Nanobody design against a Solibacillus DUF2642 domain-containing protein

The nanobody covers a surface built mostly from strands of the target, a DUF2642 domain-containing protein from Solibacillus, where a hydrophobic patch is bordered by charged and polar residues. All structures and binding outcomes here are computed predictions, with nothing measured in an experiment.

Target sequence: MSRKLLNTQLEMFLKREITVAVGEDLITGTLEAVKQDFLILTESINTYERESITRIIVLSQISYIQVPL

Starting nanobody, numbered sequentially rather than by an antibody scheme: QVQLVESGGGLVQPGGSLRLSCVASGFTLSSSYINYMGWFRQAPGKEREGLSLIELGRSSITSYSDSVKGRFTISRDNAKNTVYLQMNSLKPEDTAVYYCVALRVYGSDVDDYWGQGTQVTVSS

Predicted structure:
Amino acid sequence: MSRKLLNTQLEMFLKREITVAVGEDLITGTLEAVKQDFLILTESINTYERESITRIIVLSQISYIQVPL
Amino acid sequence: QVQLVESGGGLVQPGGSLRLSCVASGFTLSSSYINYMGWFRQAPGKEREGLSLIELGRSSITSYSDSVKGRFTISRDNAKNTVYLQMNSLKPEDTAVYYCVALRVYGSDVDDYWGQGTQVTVSS
């Protein structure tokens, strides 16, 4: 699957929660942006204080993605 | 103006080692302006591949692609304003142009800055 096709498919889930597998790690967050080489997730740290962190995930490092039903 | 200059590429035999350097200017690694630095590579006819990122904040959390994990190590030296890629156990498949990248994150967006690249050739 080409990088351009993957990027197009991911844009359908902007502002939705997704889970991304990078090696053995699973990262869950809201999909904020899809760039040429990266995607940007926002992961909630503390719901009481509405704290979050931004995760940058390199597209070429992704094993698979779980998307909402 | 953010600028990144790679060096340390060259010709090496399989099983050999190289250390790449990326000297940054226009910002300091210890400031909060740039959030990540890292390394990508591109072989002829292939898509650009991300190899490693290092967070420049309080934690120096690192990540690696499966293709280089255990063989390559990213590190930084704030005093020299430099990020390194130590490449061990090199294989012919590692032949590529290696690029340094710097990422500035703001809101839900990212600005990416790239060096000009340094050639690494692994051949017997």

At the start, the binder's Tyr36 (CDR1), Leu53 (CDR2), and Leu103, Val105 and Val110 (CDR3) cover the target's Phe38, Ile40, Thr54, Ile56 and Val58. Framework residues Glu47 and Arg48 form salt bridges with the target's Arg3 and Asp37, respectively. Each mutant is made from and compared with the reference, the best nanobody so far.

The first mutant, L53V with D112Y, is predicted to bind worse. In the reference, the binder's Leu53 rests on the target's Val58, and its Asp112 on the target's Phe38. The edits shorten one side chain and make the other a large ring, but the mutant cannot be placed reliably, so its contacts are unknown.

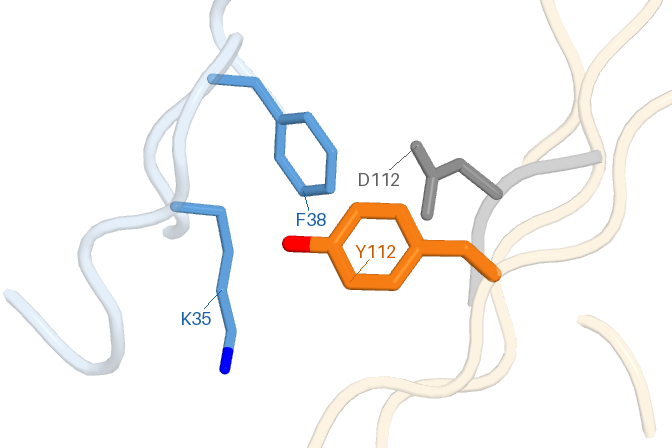
D112Y beside target Lys35 and Phe38, with the old side chain gray, the new one orange and target residues blue. Only one of the repeated predictions is pictured each time, with dashes for its possible hydrogen bonds; the text follows the consensus of the predictions, so the two can differ.

L53K and D112S together reduce predicted binding. No dependable complex emerges here either. A charged lysine may be a poor neighbor for the target's hydrophobic Val58, though its effect cannot be separated from the serine's.

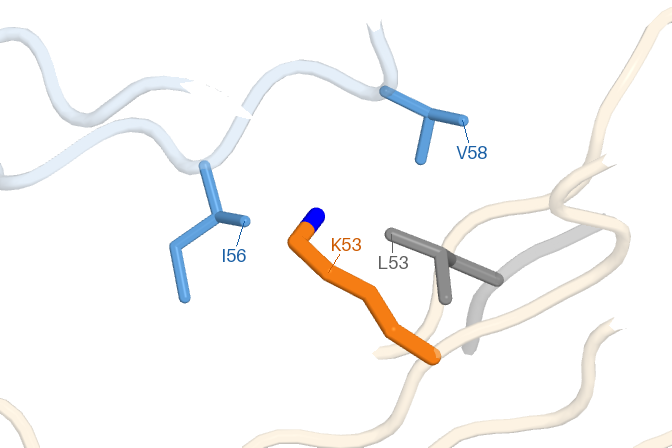
L53K with target Ile56 and Val58.

L103D with V105L gives a predicted loss. The binder's Leu103 lies against the target's Phe38 and Ile56, and its Val105 against the target's Thr54 and Ile56. The mutant's placement is uncertain, but burying an aspartate among nonpolar groups would plausibly be costly.

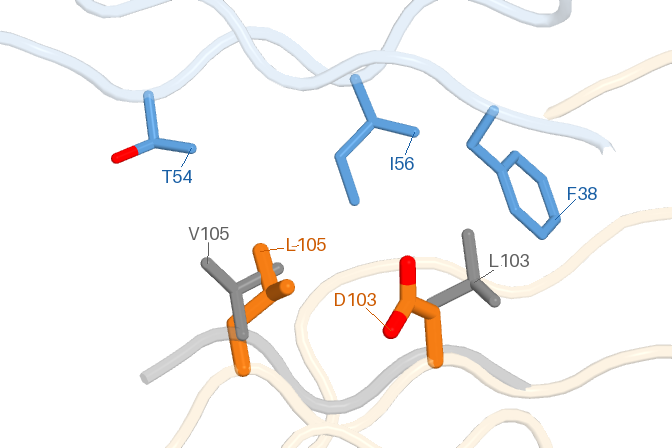
L103D and V105L laid onto the reference pose, with target Phe38, Thr54 and Ile56.

With D109G, V110T and D112L, the predicted effect is negative. Glycine removes the charge that pairs the binder's Asp109 with the target's Lys35, and threonine adds a hydroxyl where valine meets the target's Lys35 and Ile40. Either could matter, but there is no trustworthy arrangement to inspect.

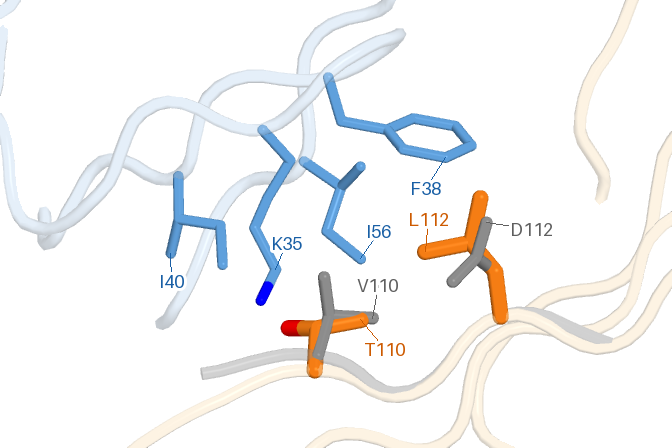
V110T and D112L laid onto the reference pose, with target Lys35, Phe38, Ile40 and Ile56.

The mutant carrying L103V and D112R is predicted to bind more weakly. Both original side chains touch the target's Phe38, and where their replacements sit is unresolved. Arginine may bring an unwelcome positive charge near the target's Lys35.

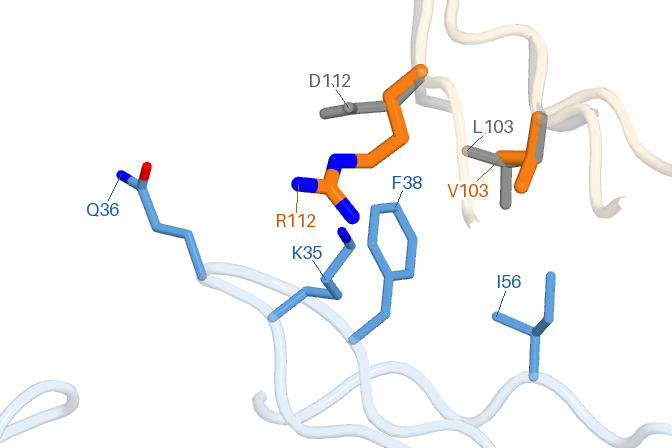
L103V and D112R laid onto the reference pose, with target Lys35, Gln36, Phe38 and Ile56.

Y36F with L103V gives a large predicted gain. The binder's Phe36 keeps tyrosine's contact with the target's Ile56 and adds Thr54, while the shorter Val103 still covers the target's Phe38 and Ile56. Nearby, the binder's Val105 trades the target's Ile56 for Ile40, its Leu53 reaches that Ile56, and its Ser108 hydrogen-bonds to the target's Lys15, although the framework loses a little contact. Shedding a hydroxyl and some bulk may let the loops settle more closely on the hydrophobic patch. Both edits enter the reference.

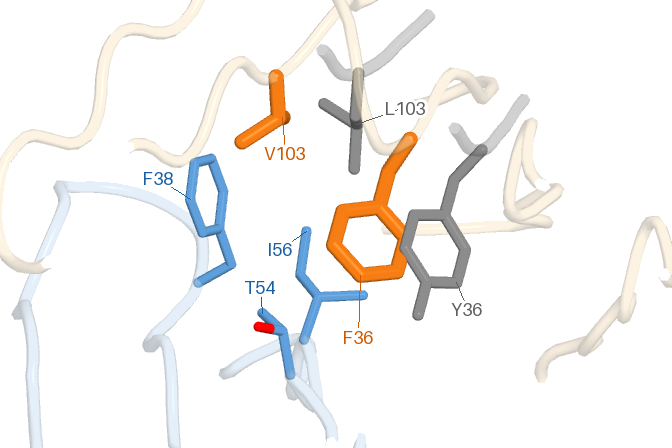
Y36F and L103V with target Phe38, Thr54 and Ile56.

V105I and D112P greatly reduce predicted binding. In the new reference, the binder's Val105 meets the target's Ile40 and Thr54, and its Asp112 both touches the target's Phe38 and forms a salt bridge with Lys35. Proline removes that charge and constrains the backbone, which may explain why the mutant finds no convincing position.

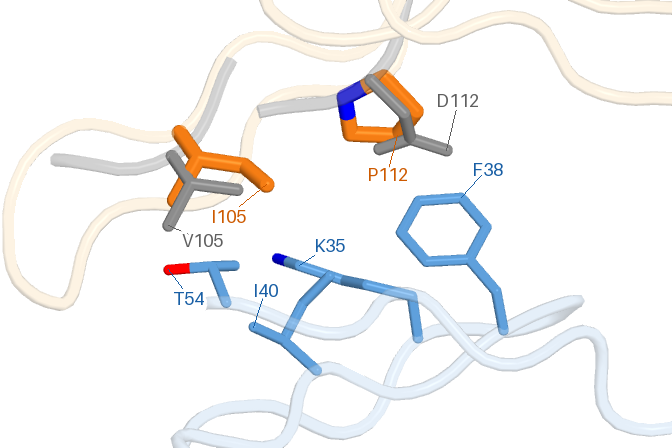
V105I and D112P with target Lys35, Phe38, Ile40 and Thr54.

For E55R with S108V, the predicted effect is strongly negative. The binder's Glu55 only grazes the target's Thr54, and arginine makes no lasting contact. Valine cannot form Ser108's hydrogen bonds to the target's Lys15 and Glu32, a possible cause of the loss. The binder's Phe36 and Val105 also let go of the target's Thr54 and Ile40, respectively.

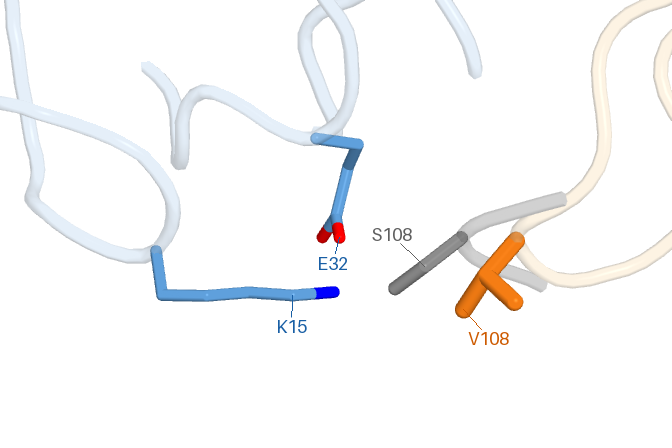
S108V with target Lys15 and Glu32.

A mutant combining Y106R, S108D and D112P is predicted to bind far worse. The binder's Tyr106 has no stable contact to lose, but Asp108 would face the target's like-charged Glu32, and proline again removes the partner of the target's Lys35. These are inferences from the reference, since the mutant's own complex is uncertain.

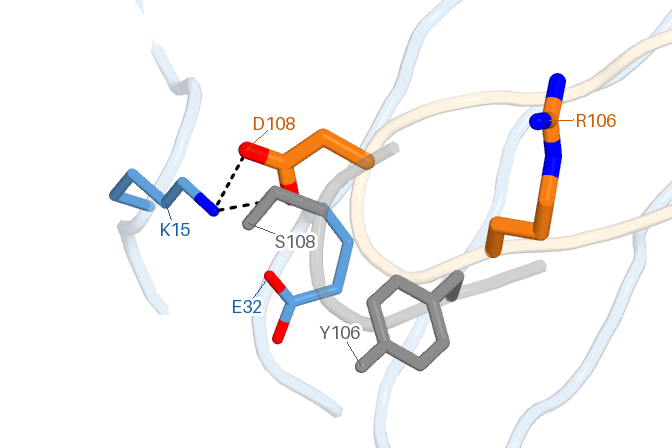
S108D and Y106R with target Lys15 and Glu32.

S60I, V105I and Y106R together improve predicted binding. Like valine before it, the binder's Ile105 lies on the target's Ile40 and Thr54, perhaps filling the space more fully. Binder positions 60 and 106 make no persistent contact before or after. The binder's Ser63 gains a backbone hydrogen bond to the target's Gln61, while its Leu53 and Ser65 lose their packing. The contacts single out no one edit, and all three join the reference.

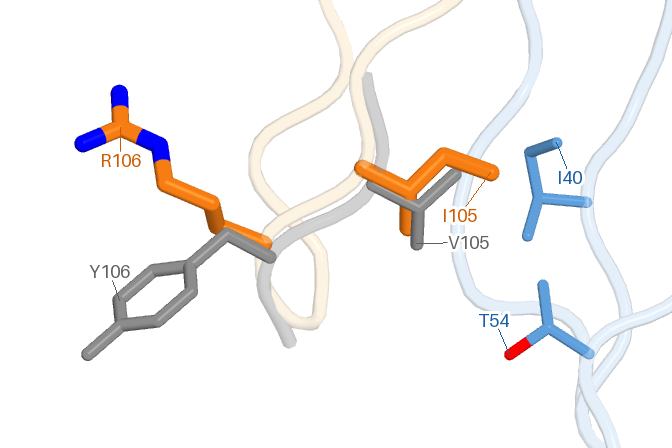
V105I and Y106R with target Ile40 and Thr54.

Y33S, R58S and V103I bring a large predicted loss. The binder's Tyr33 holds no contact, and its Arg58 merely brushes the target's Ile53, while neither serine engages the target. The nanobody now docks differently, with Ile103 on the target's Lys35 and Ile40 instead of valine's partners Phe38 and Ile56. The larger side chain may fit the original site poorly.

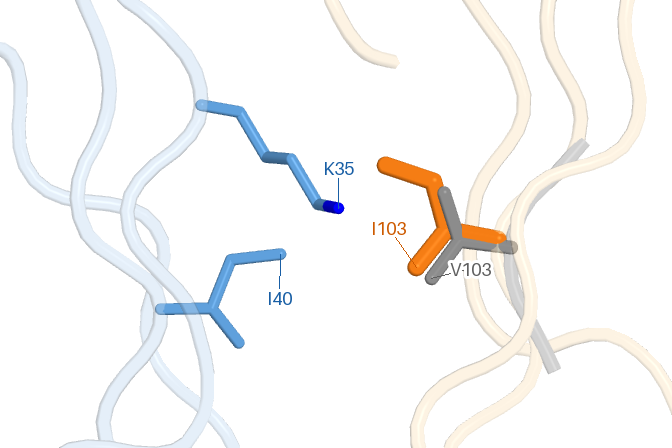
V103I with target Lys35 and Ile40, the old binder laid onto the new pose.

With F36W, R58I and V110D, predicted binding is sharply reduced. The binder's Val110 nestles among the target's Ala33, Lys35, Phe38 and Ile40, with a backbone hydrogen bond to Lys35. Aspartate probably suits this largely nonpolar site badly, and tryptophan may crowd the target's Thr54 and Ile56, but the mutant yields no reliable structure.

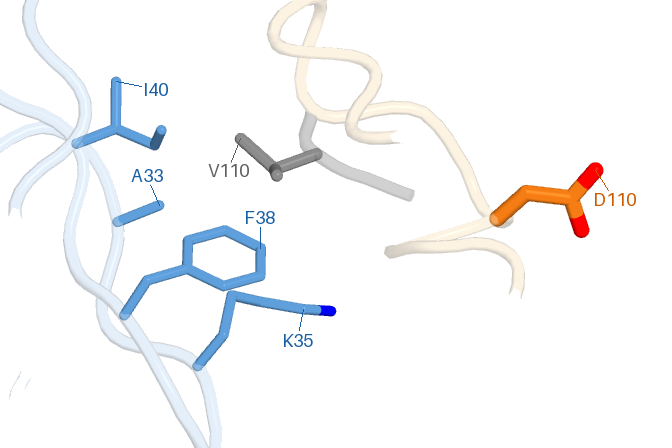
V110D laid onto the reference pose, with target Ala33, Lys35, Phe38 and Ile40.

The S108Y and V110W mutant is predicted to bind much more weakly. The binder's Tyr108 leans on the target's Glu32, which serine now only skims, and its Trp110 keeps valine's contacts while adding the target's Val34 and Leu39. Despite other new contacts, the binder's Asp112 leaves the target's Lys35 and Phe38, and its Ile105 leaves the target's Thr54. Bulky rings seem to win contacts by displacing more useful ones.

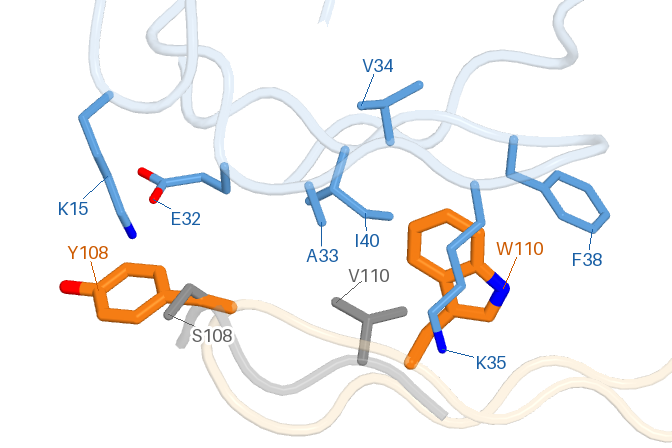
V110W and S108Y with target Lys15, Glu32, Ala33, Val34, Lys35, Phe38 and Ile40.

Y33S with F36Y has a negative predicted effect. Binder position 33 stays out of steady contact. The restored Tyr36 keeps the target's Ile56 but loses Thr54, suggesting that the hydroxyl disturbs the seating of the ring.

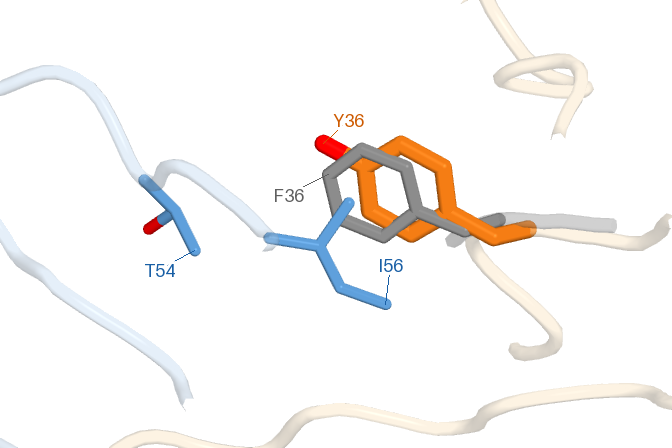
F36Y with target Thr54 and Ile56.

F36Y and I60S reduce predicted binding greatly. Tyrosine again gives up the target's Thr54, and the binder's Ser63 loses its hydrogen bond to the target's Gln61. The larger loss suggests that the binder's Ile60 matters, perhaps through the shape of CDR2, since neither side chain there has a direct contact to explain it.

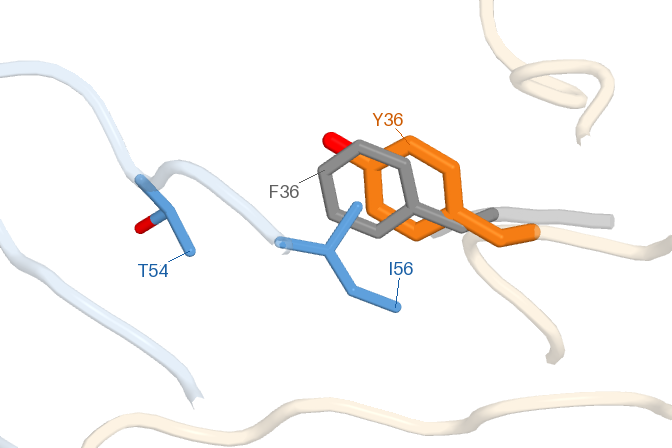
F36Y beside target Thr54 and Ile56.

Combining F36Y, V103A and G107N produces a large predicted loss. Tyrosine misses the target's Thr54, alanine loses the target's Phe38 and scarcely reaches Ile56, and asparagine drops glycine's faint contact with the target's Glu32. The binder's Ile105 and Val110 lose some packing too. Alanine may be too small to support CDR3 on the patch.

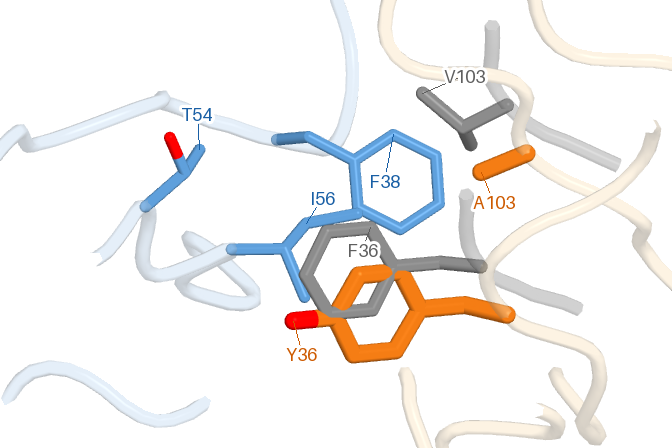
F36Y and V103A with target Phe38, Thr54 and Ile56.

With F36Y and I105L, the nanobody is predicted to bind worse. Its Tyr36 stays on the target's Ile56 and this time hydrogen-bonds to the backbone of Thr54, while its Leu105 retains the target's Ile40. Neither packs against Thr54 any longer, and the new bond apparently does not compensate.

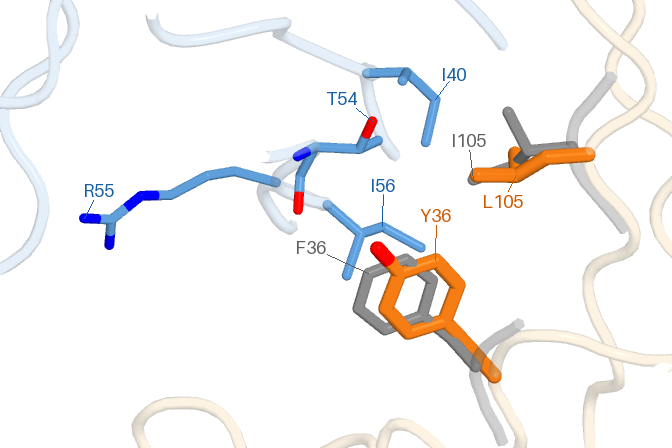
F36Y and I105L with target Ile40, Thr54, Arg55 and Ile56.

I105L with S108G leaves predicted binding reduced. Leucine keeps isoleucine's contacts with the target's Ile40 and Thr54, and glycine loses only serine's light touch on the target's Lys15, Glu32 and Ala33. The contacts explain little, though altered branching or a looser loop could contribute.

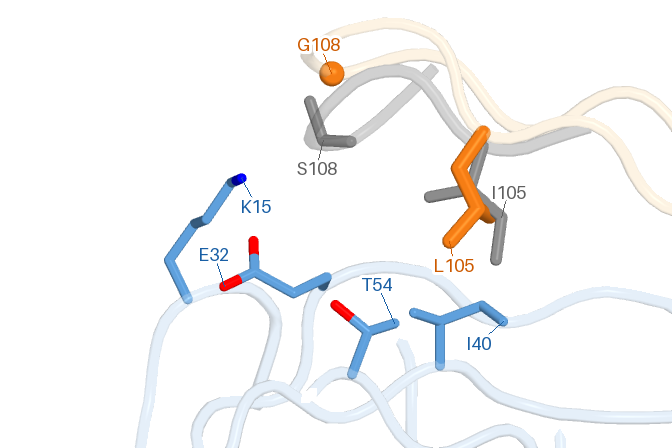
I105L and S108G with target Lys15, Glu32, Ile40 and Thr54.

With Y33S and D112E, predicted binding is essentially unchanged, and the reference stands. The binder's Ser33, like tyrosine, has no regular partner. Its Glu112 touches the target's Lys35 and Phe38, but loses aspartate's salt bridge and approaches the target's negatively charged Asp37. The binder's Val110 also sheds contacts, so the interface does not explain the neutral result.

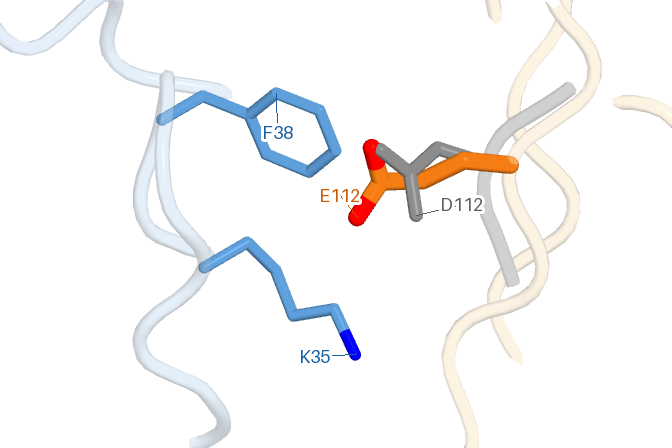
D112E with target Lys35 and Phe38.

The best design overall carries Y36F, S60I, L103V, V105I and Y106R. It is predicted to bind far more tightly than the starting nanobody, with a confidently modelled interface.

Final sequence: QVQLVESGGGLVQPGGSLRLSCVASGFTLSSSYINFMGWFRQAPGKEREGLSLIELGRSIITSYSDSVKGRFTISRDNAKNTVYLQMNSLKPEDTAVYYCVAVRIRGSDVDDYWGQGTQVTVSS

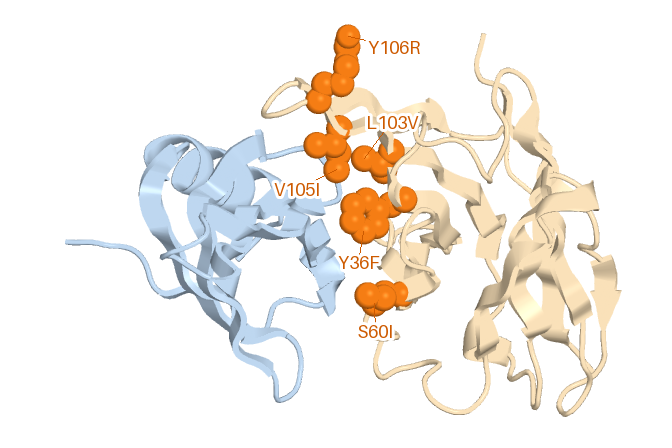
The final complex, with the target pale blue, the binder pale orange and the side chains that differ from the start as orange spheres.

The predictions favor closely fitted nonpolar side chains over this target's hydrophobic patch: phenylalanine at binder position 36 for the target's Thr54 and Ile56, valine at 103 for Phe38 and Ile56, isoleucine at 105 for Ile40 and Thr54, and valine at 110 among Ala33, Lys35, Phe38 and Ile40. At the rim they favor serine at binder position 108 and an acidic residue at 112, near the target's Lys35. The framework salt bridges from Glu47 and Arg48 persist but are untested, and the binder's Ile60 and Arg106 accompany a predicted gain without steady contacts.

Because every mutant combines edits, these preferences are inferred. They argue against a hydroxyl on the ring at binder position 36, charge at 103 or 110, a side chain larger or smaller than valine at 103, bulky rings at 108 and 110, and loss of the negative charge at 112.